Substitutions in a minibinder against an actinomycete DinB-like protein

The target was a DinB-like domain-containing protein from Actinomycetes, possibly a single domain of it: MTAPIPPATPEPDAKDWTWSTSRPCADCGFDPGAETPVAFPARIEDLASRVVVALDRPDAADRPESTIWSPIEYAHHLADVCEVMARRLDAMLETDGVAFESWDGDAAAVEGEYWRASAHVTSILLRERAEGAANSFAAVEPDQWSRRGIRSDGVEFTAESLGLYLLHELQHHAHDVGA

The starting design was a 74-residue minibinder: QVPTEDEAMDKLEKYVEENKDKMSPAKMVREIYKFNKDYRDQGGSTSTSPRMKALADKWTAKALEAEAAAAASQ

Co-folded model of the target and the binder:
């Protein structure tokens, strides 16, 4: 019995999309100026659902090229992003100015072996993690949107810009998978 | 014992109907998702629920309309 051979690790994407909280993304069309915090929960779930639908395709496990993730790999990455952002938000709502660690999504994908995940399990995971993130953002009271979190590399988020960052991750990767 | 999705949605829809004139649309959005969080904490899920999606989308739209109206009157 032979273990599957893992695919090559893709070249790292640009890891710092924090600019997308203040300027449109020319690649996926995300416009932070068109987003409104009260709609963040519905937007999170809608975008996640588009990605989940892509997992029904017969090629969902296939990388289109060795340096481009499969739809399953992107979906699993997004499930982790939802979890990370929900945890960060919850911490920011407890303590204004809380510090949190940077998170290396490419390393997590390698360690978690996203390339061999099942479409069915990944679909369930993304829906549940997106639901959790939507619930977290819905819990933000009107005077809490300015609550801050400081990433270990010095980047500052507010609850609002953290939400915009999550929406861009979801929209950009929905775009990447043709959803 | 975790209520079924239909039982949970019956309660939520009743709550919304009873309170729709007692709070802002934005607060109702927060209450809808708080209910969902509480249900999820019990082990439930509405992540595939068309009823939940319809209700959340309806009230999100109402909240956006209210914010637009408030901004226009400033």
């Amino acid at each position: 019995m032979t273990a599957p051979i893992p695919p090559a690790t893709p070249e790292p994407d640009a890891k710092d999309w924090t600019w997308s909280t203040s300027r449109p993304c020319a690649d996926c069309g995300f416009d932070p100026g068109a987003e409104t915090p009260v709609a963040f929960p519905a937007r999170i779930e809608d975008l996640a659902s588009r990605v989940v639908v892509a997992l029904d395709r017969p090629d969902a496990a296939d990388r289109p090229e060795s340096t481009i993730w499969s739809p399953i790999e992107y979906a699993h990455h997004l499930a982790d992003v939802c979890e990370v952002m929900a945890r960060r938000l919850d911490a920011m709502l407890e303590t204004d100015g809380v510090a949190f660690e940077s998170w290396d999504g490419d390393a997590a994908a390698v360690e978690g072996e996203y390339w061999r995940a099942s479409a069915h399990v990944t679909s369930i995971l993304l829906r549940e993690r997106a639901e959790g993130a939507a619930n977290s953002f819905a819990a933000v009271e009107p005077d809490q949107w300015s609550r801050r979190g400081i990433r270990s590399d010095g980047v500052e988020f507010t609850a609002e810009s953290l939400g915009l960052y999550l929406l861009h991750e979801l929209q950009h990767h929905a775009h990447d998978v043709g959803a | 014992q975790v209520p079924t999705e239909d039982e949970a949605m019956d309660k939520l829809e009743k709550y919304v109907e009873e309170n729709k004139d007692k709070m802002s649309p934005a607060k109702m959005v927060r209450e809808i998702y708080k209910f969902n969080k509480d249900y999820r904490d019990q082990g439930g899920s509405t992540s595939t629920s068309p009823r939940m999606k319809a209700l959340a989308d309806k009230w999100t739209a109402k909240a956006l309309e209210a914010e637009a109206a408030a901004a226009a009157s400033q």

The site was mostly helical. It combined small nonpolar target residues (V38, A39, P41, A42, A134, A138, P142) with acidic ones (E45, D46, E128, E131, E141) and the polar T36 and N135. The binder faced it with helices 2 and 3 and the loop between them. Every verdict on binding came from a predicted interface, so structures and outcomes alike were computed, not measured.

Round 1 made three substitutions in binder helix 3: A63I, L64Q and E67K. A63 had rested on target V38, L64 had lain against target T36 and A39, and E67 had grazed target T36 and V38. The variant was predicted to bind far more weakly, with no reliable placement on the target, and was dropped. Crowding at position 63 or the loss of leucine's nonpolar contact may have contributed.

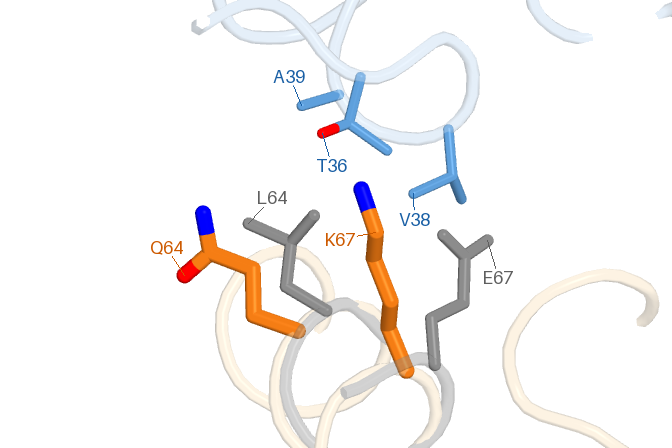
L64Q and E67K overlaid on the earlier pose near target T36, V38 and A39, with old side chains gray, new ones orange and target residues blue. Throughout, dashed lines are the polar contacts of just the one model drawn; the text counts only contacts that most of the models share.

Round 2 tried T60I alone, replacing a helix 3 threonine that sat against target A39. This was expected to reduce affinity greatly, so the starting design stood. I60 still met target A39, but binder L64 no longer did, which suggested that the larger side chain had shifted how the helix lay.

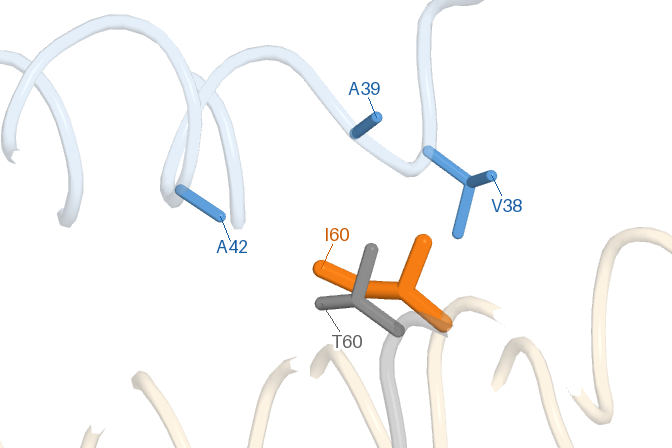
T60I beside target V38, A39 and A42.

Round 3 combined R30F, S47E and T60I. In helix 2, R30 had formed a salt bridge with target E141 and leaned on target P142. Loop residue S47 had touched target R127, and T60 target A39. Predicted binding was much weaker, no dependable pose emerged, and the set was discarded. Removing a positive charge and adding a negative one probably suited this acidic surface poorly, although T60I had already been costly alone.

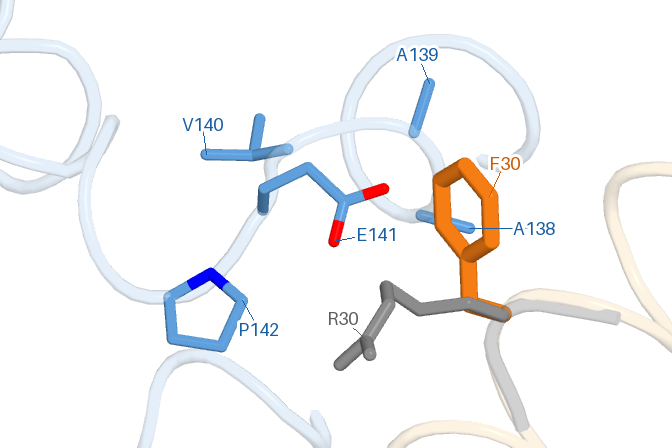
R30F overlaid on the earlier pose near target A138, E141 and P142.

In round 4, R30W alone replaced the arginine that had contacted target E141 and P142. The design was predicted to bind far more weakly and was not kept. It could not be placed with confidence. Tryptophan offers a broad surface but no charge, so losing the salt bridge was a plausible cause, as was the ring's bulk.

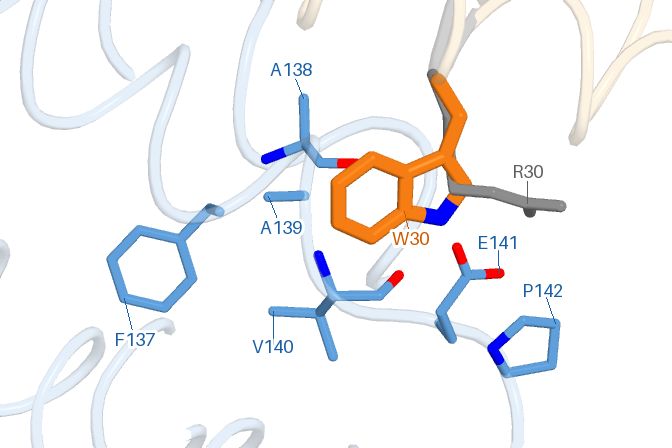
R30W overlaid on the earlier pose near target F137, A138, E141 and P142.

Round 5 introduced R40L in helix 2. R40 had made a salt bridge and a hydrogen bond to the backbone of target E128, and had lain against target E131. Expected affinity hardly changed, and the arginine stayed. L40 only brushed target E131 and N135, so the arginine's contacts apparently brought little net benefit.

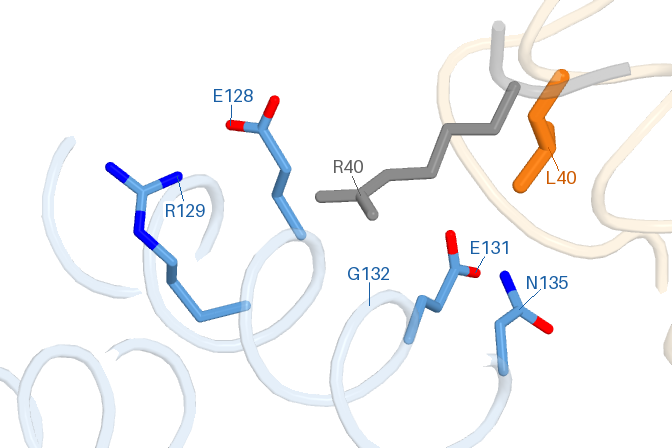
R40L beside target E128, E131 and N135.

Round 6 returned to the threonine on target A39 with T60V. A large drop in affinity was predicted, and the starting design remained the best so far. Valine is about the size of threonine but lacks its hydroxyl, so bulk alone seemed unlikely to explain this position's sensitivity. Without a trustworthy pose, the cause stayed unclear.

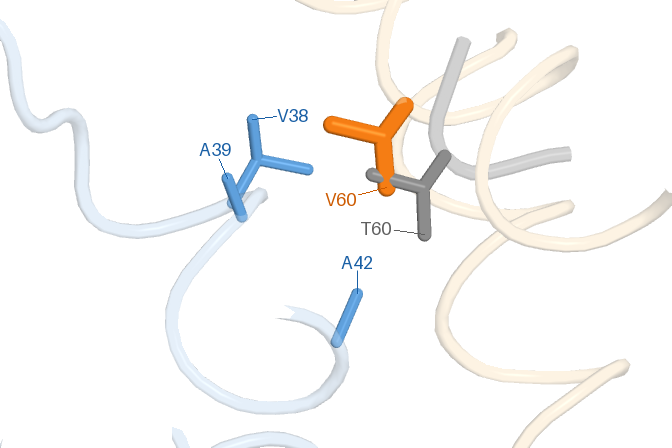
T60V beside target V38, A39 and A42.

Round 7 brought together N36R, S47M and T60I. N36, in helix 2, had hydrogen-bonded to target E131 and N135, while S47 had touched target R127 and T60 target A39. The variant was predicted to bind more tightly and became the best design so far, carrying all three substitutions forward.

R36 formed salt bridges with target E45 and E131, lay against the latter, and kept the hydrogen bond to target N135. Target E131 also gained a hydrogen bond from the backbone of binder M47 and a contact with binder T46. I60 sat on target A39, which binder L64 again left. Arginine's reach to two acids was a likely source of the gain, though no variant isolated it. Since T60I had been harmful alone, its cost seemed to be offset or removed in this company.

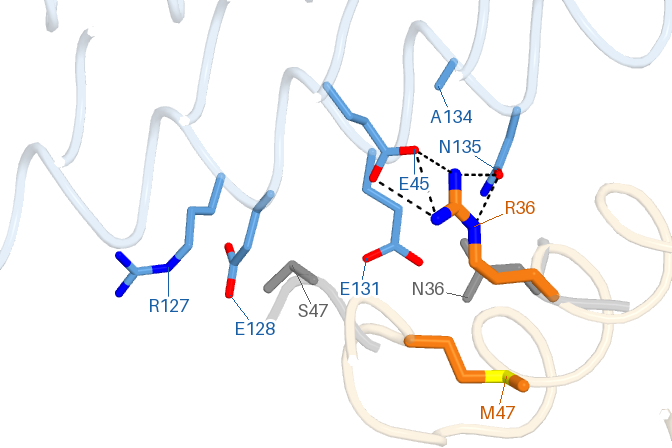
N36R and S47M beside target E45, R127, E131 and N135.

Round 8 tested K20Q, at a binder loop position with no lasting target contact. Predicted binding stayed about level, and K20 was retained. The glutamine made no steady contact either, which probably explained the indifference.

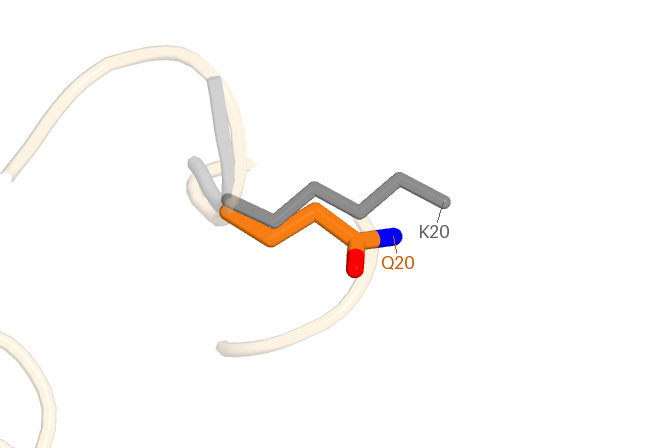
K20Q, with no target residue near enough to draw.

In round 9, E67Q changed the helix 3 glutamate that had grazed target T36 and V38. The substitution was expected to enhance affinity and joined the best design so far. Q67 touched the same residues just as lightly, so contacts did not explain the gain. Removing a negative charge may have eased repulsion from the acidic target.

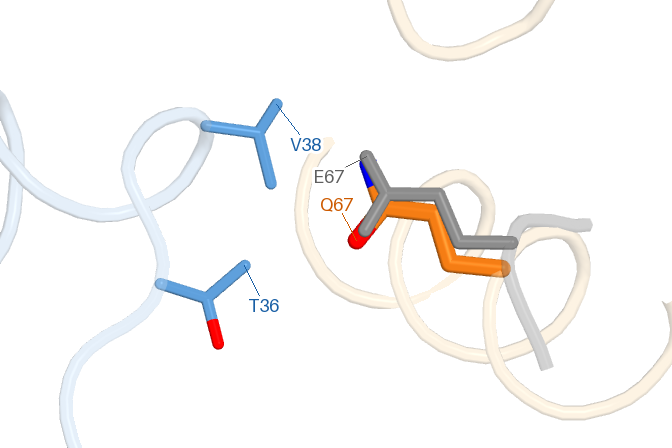
E67Q beside target T36 and V38.

Round 10 made P3M, R36H and T46L. P3 had no steady partner, R36 had engaged target E45, E131 and N135, and T46 had rested on target E131. This design was predicted to bind much more weakly, lacked a credible pose and was set aside. Histidine is shorter than arginine and mostly neutral, so it probably could not sustain both salt bridges, though the other substitutions may have shared the blame.

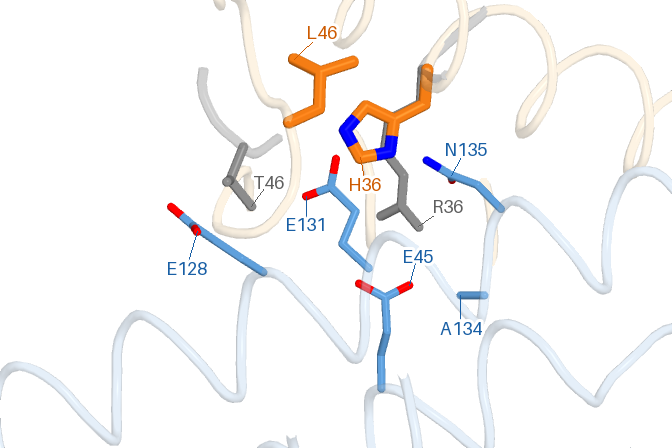
R36H and T46L overlaid on the earlier pose near target E45, E128, E131 and N135.

Round 11 used R36Q alone, replacing the arginine that linked target E45, E131 and N135. Expected affinity fell sharply, and R36 stayed. No reliable complex was modelled. Glutamine can donate hydrogen bonds but cannot form salt bridges, which pointed to charge and reach as the important properties here.

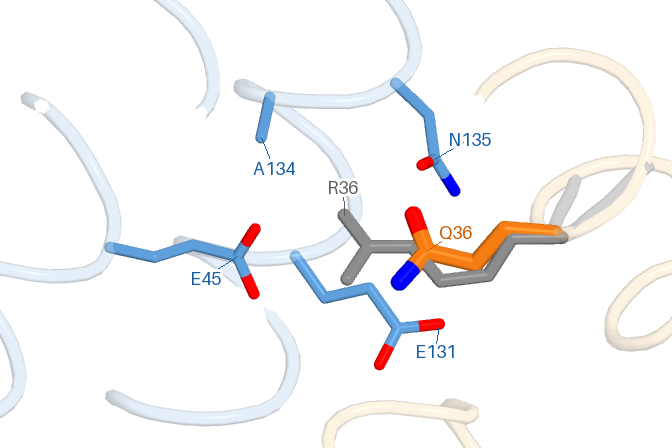
R36Q overlaid on the earlier pose near target E45, E131, A134 and N135.

Round 12 altered helix 2 with A26L, K37R and R40M. A26 had skimmed target V38, K37 had lain on target N135, and R40 by then only grazed target E128 and E131. Together they were expected to reduce affinity severely, and none was kept. Each gained contact locally: L26 with target V38, M40 with target E131, and R37 through a salt bridge to target D90 while staying on target N135. Elsewhere, however, binder R36 lost its salt bridge to target E131, and binder R30 and A63 came off target P142 and V38, respectively. The new contacts apparently came at the expense of more valuable ones.

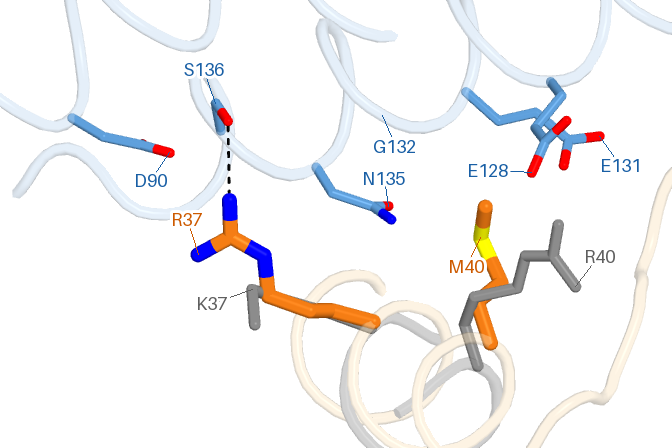
R40M and K37R beside target D90, E128, E131 and N135.

Round 13 tried K37Y, R40E and L64F. K37 had touched target N135, R40 had brushed target E128 and E131, and L64 had settled against target T36 and V38. Far weaker binding was predicted, with no convincing pose, and the variant was dropped. A glutamate near two target acids could have been repelled, and either aromatic ring could have crowded the interface.

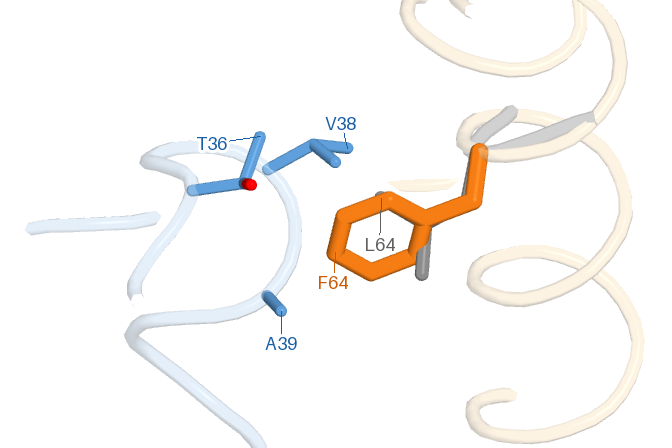
L64F overlaid on the earlier pose near target T36, V38 and A39.

Round 14 combined I32L, D41K and Q67E. Neither I32 nor D41, both in helix 2, had steadily contacted the target, and Q67 had lightly touched target T36 and V38. The variant was predicted to bind more weakly and was not adopted. Contacts at those positions were unchanged, but target E131 lost its packing with binder R36 and its hydrogen bond from the binder's M47 backbone. A penalty for restoring the charge at 67 would agree with round 9, although the three effects were not separated.

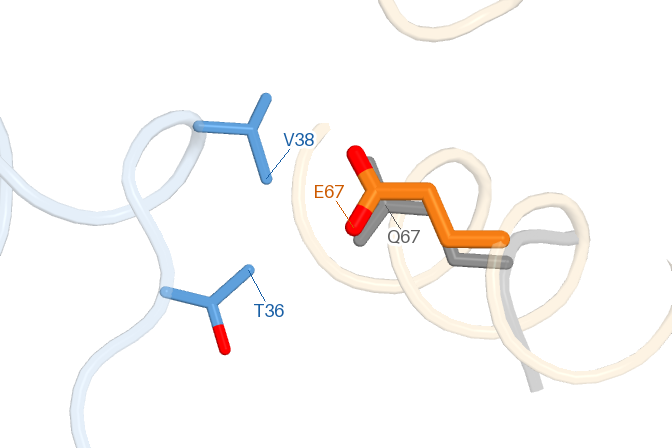
Q67E beside target T36 and V38.

Round 15 made Y33V, K37R and L64R. Y33, in helix 2, had covered target P41 and A138, K37 had met target N135, and L64 target T36 and V38. A large loss of affinity was expected, and the best design so far stood. The binder took a different pose, with V33 on target N135 and R64 lacking a steady partner. R37 paired with target D90 but pressed against the like-charged target R87. Losing two nonpolar contacts may have let the binder slip.

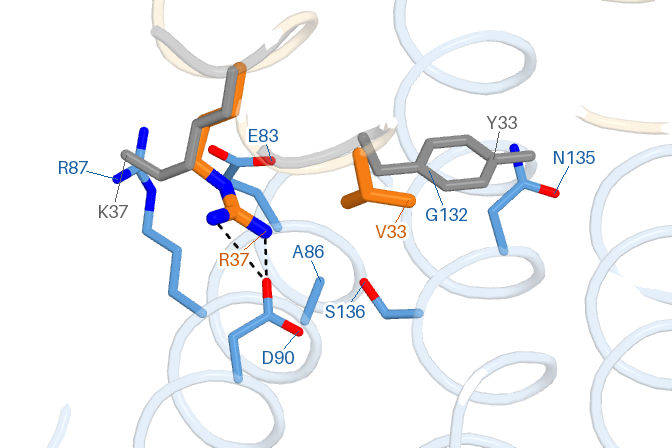
Y33V and K37R near target R87, D90 and N135, with the old binder overlaid on the new pose.

Round 16 applied Y33M alone to the tyrosine lying over target P41 and A138. The design was predicted to bind far more weakly and was discarded. No pose could be assigned with confidence. Methionine is nonpolar but flexible, and it probably could not replace a broad, rigid ring against such small residues.

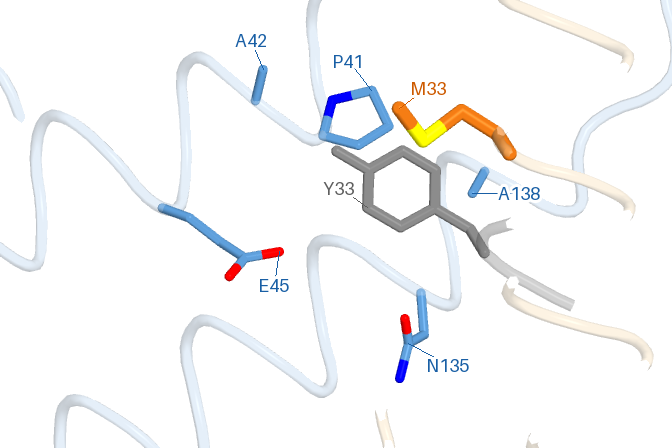
Y33M beside target P41, A42, E45, N135 and A138.

The best design overall came from round 9 and carried N36R, S47M, T60I and E67Q. Its interface was confidently modelled, and it was predicted to bind far more tightly than the start: QVPTEDEAMDKLEKYVEENKDKMSPAKMVREIYKFRKDYRDQGGSTMTSPRMKALADKWIAKALEAQAAAAASQ

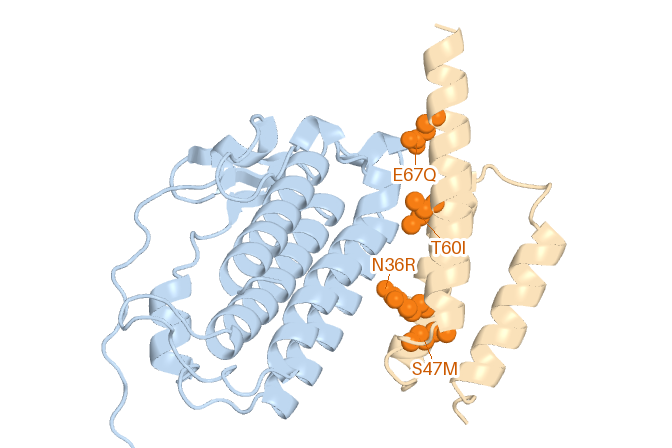
The final complex, with the target pale blue, the binder pale orange and side chains that differ from the start as orange spheres.

The predictions favored a binder that met this target's acids with well-placed arginines and covered its small nonpolar residues closely. On binder helix 2, that meant R36 reaching target E45 and E131, R30 pairing with target E141, and the ring of Y33 over target P41 and A138. Binder V29, A63 and L64 supplied aliphatic contacts around target V38, while K37 met target N135, K53 paired with target D46, and T46 and M47 engaged target E131, though none of these was tested alone. Neutral glutamine was preferred to glutamate at binder position 67, and position 40 tolerated leucine in the starting design.

The predictions disfavored aromatic replacements for binder R30, shorter neutral residues in place of R36, and loss of the ring at Y33. They also argued against isoleucine or valine at binder position 60 as a lone change to the starting design, and against adding local contacts at the cost of the established ones.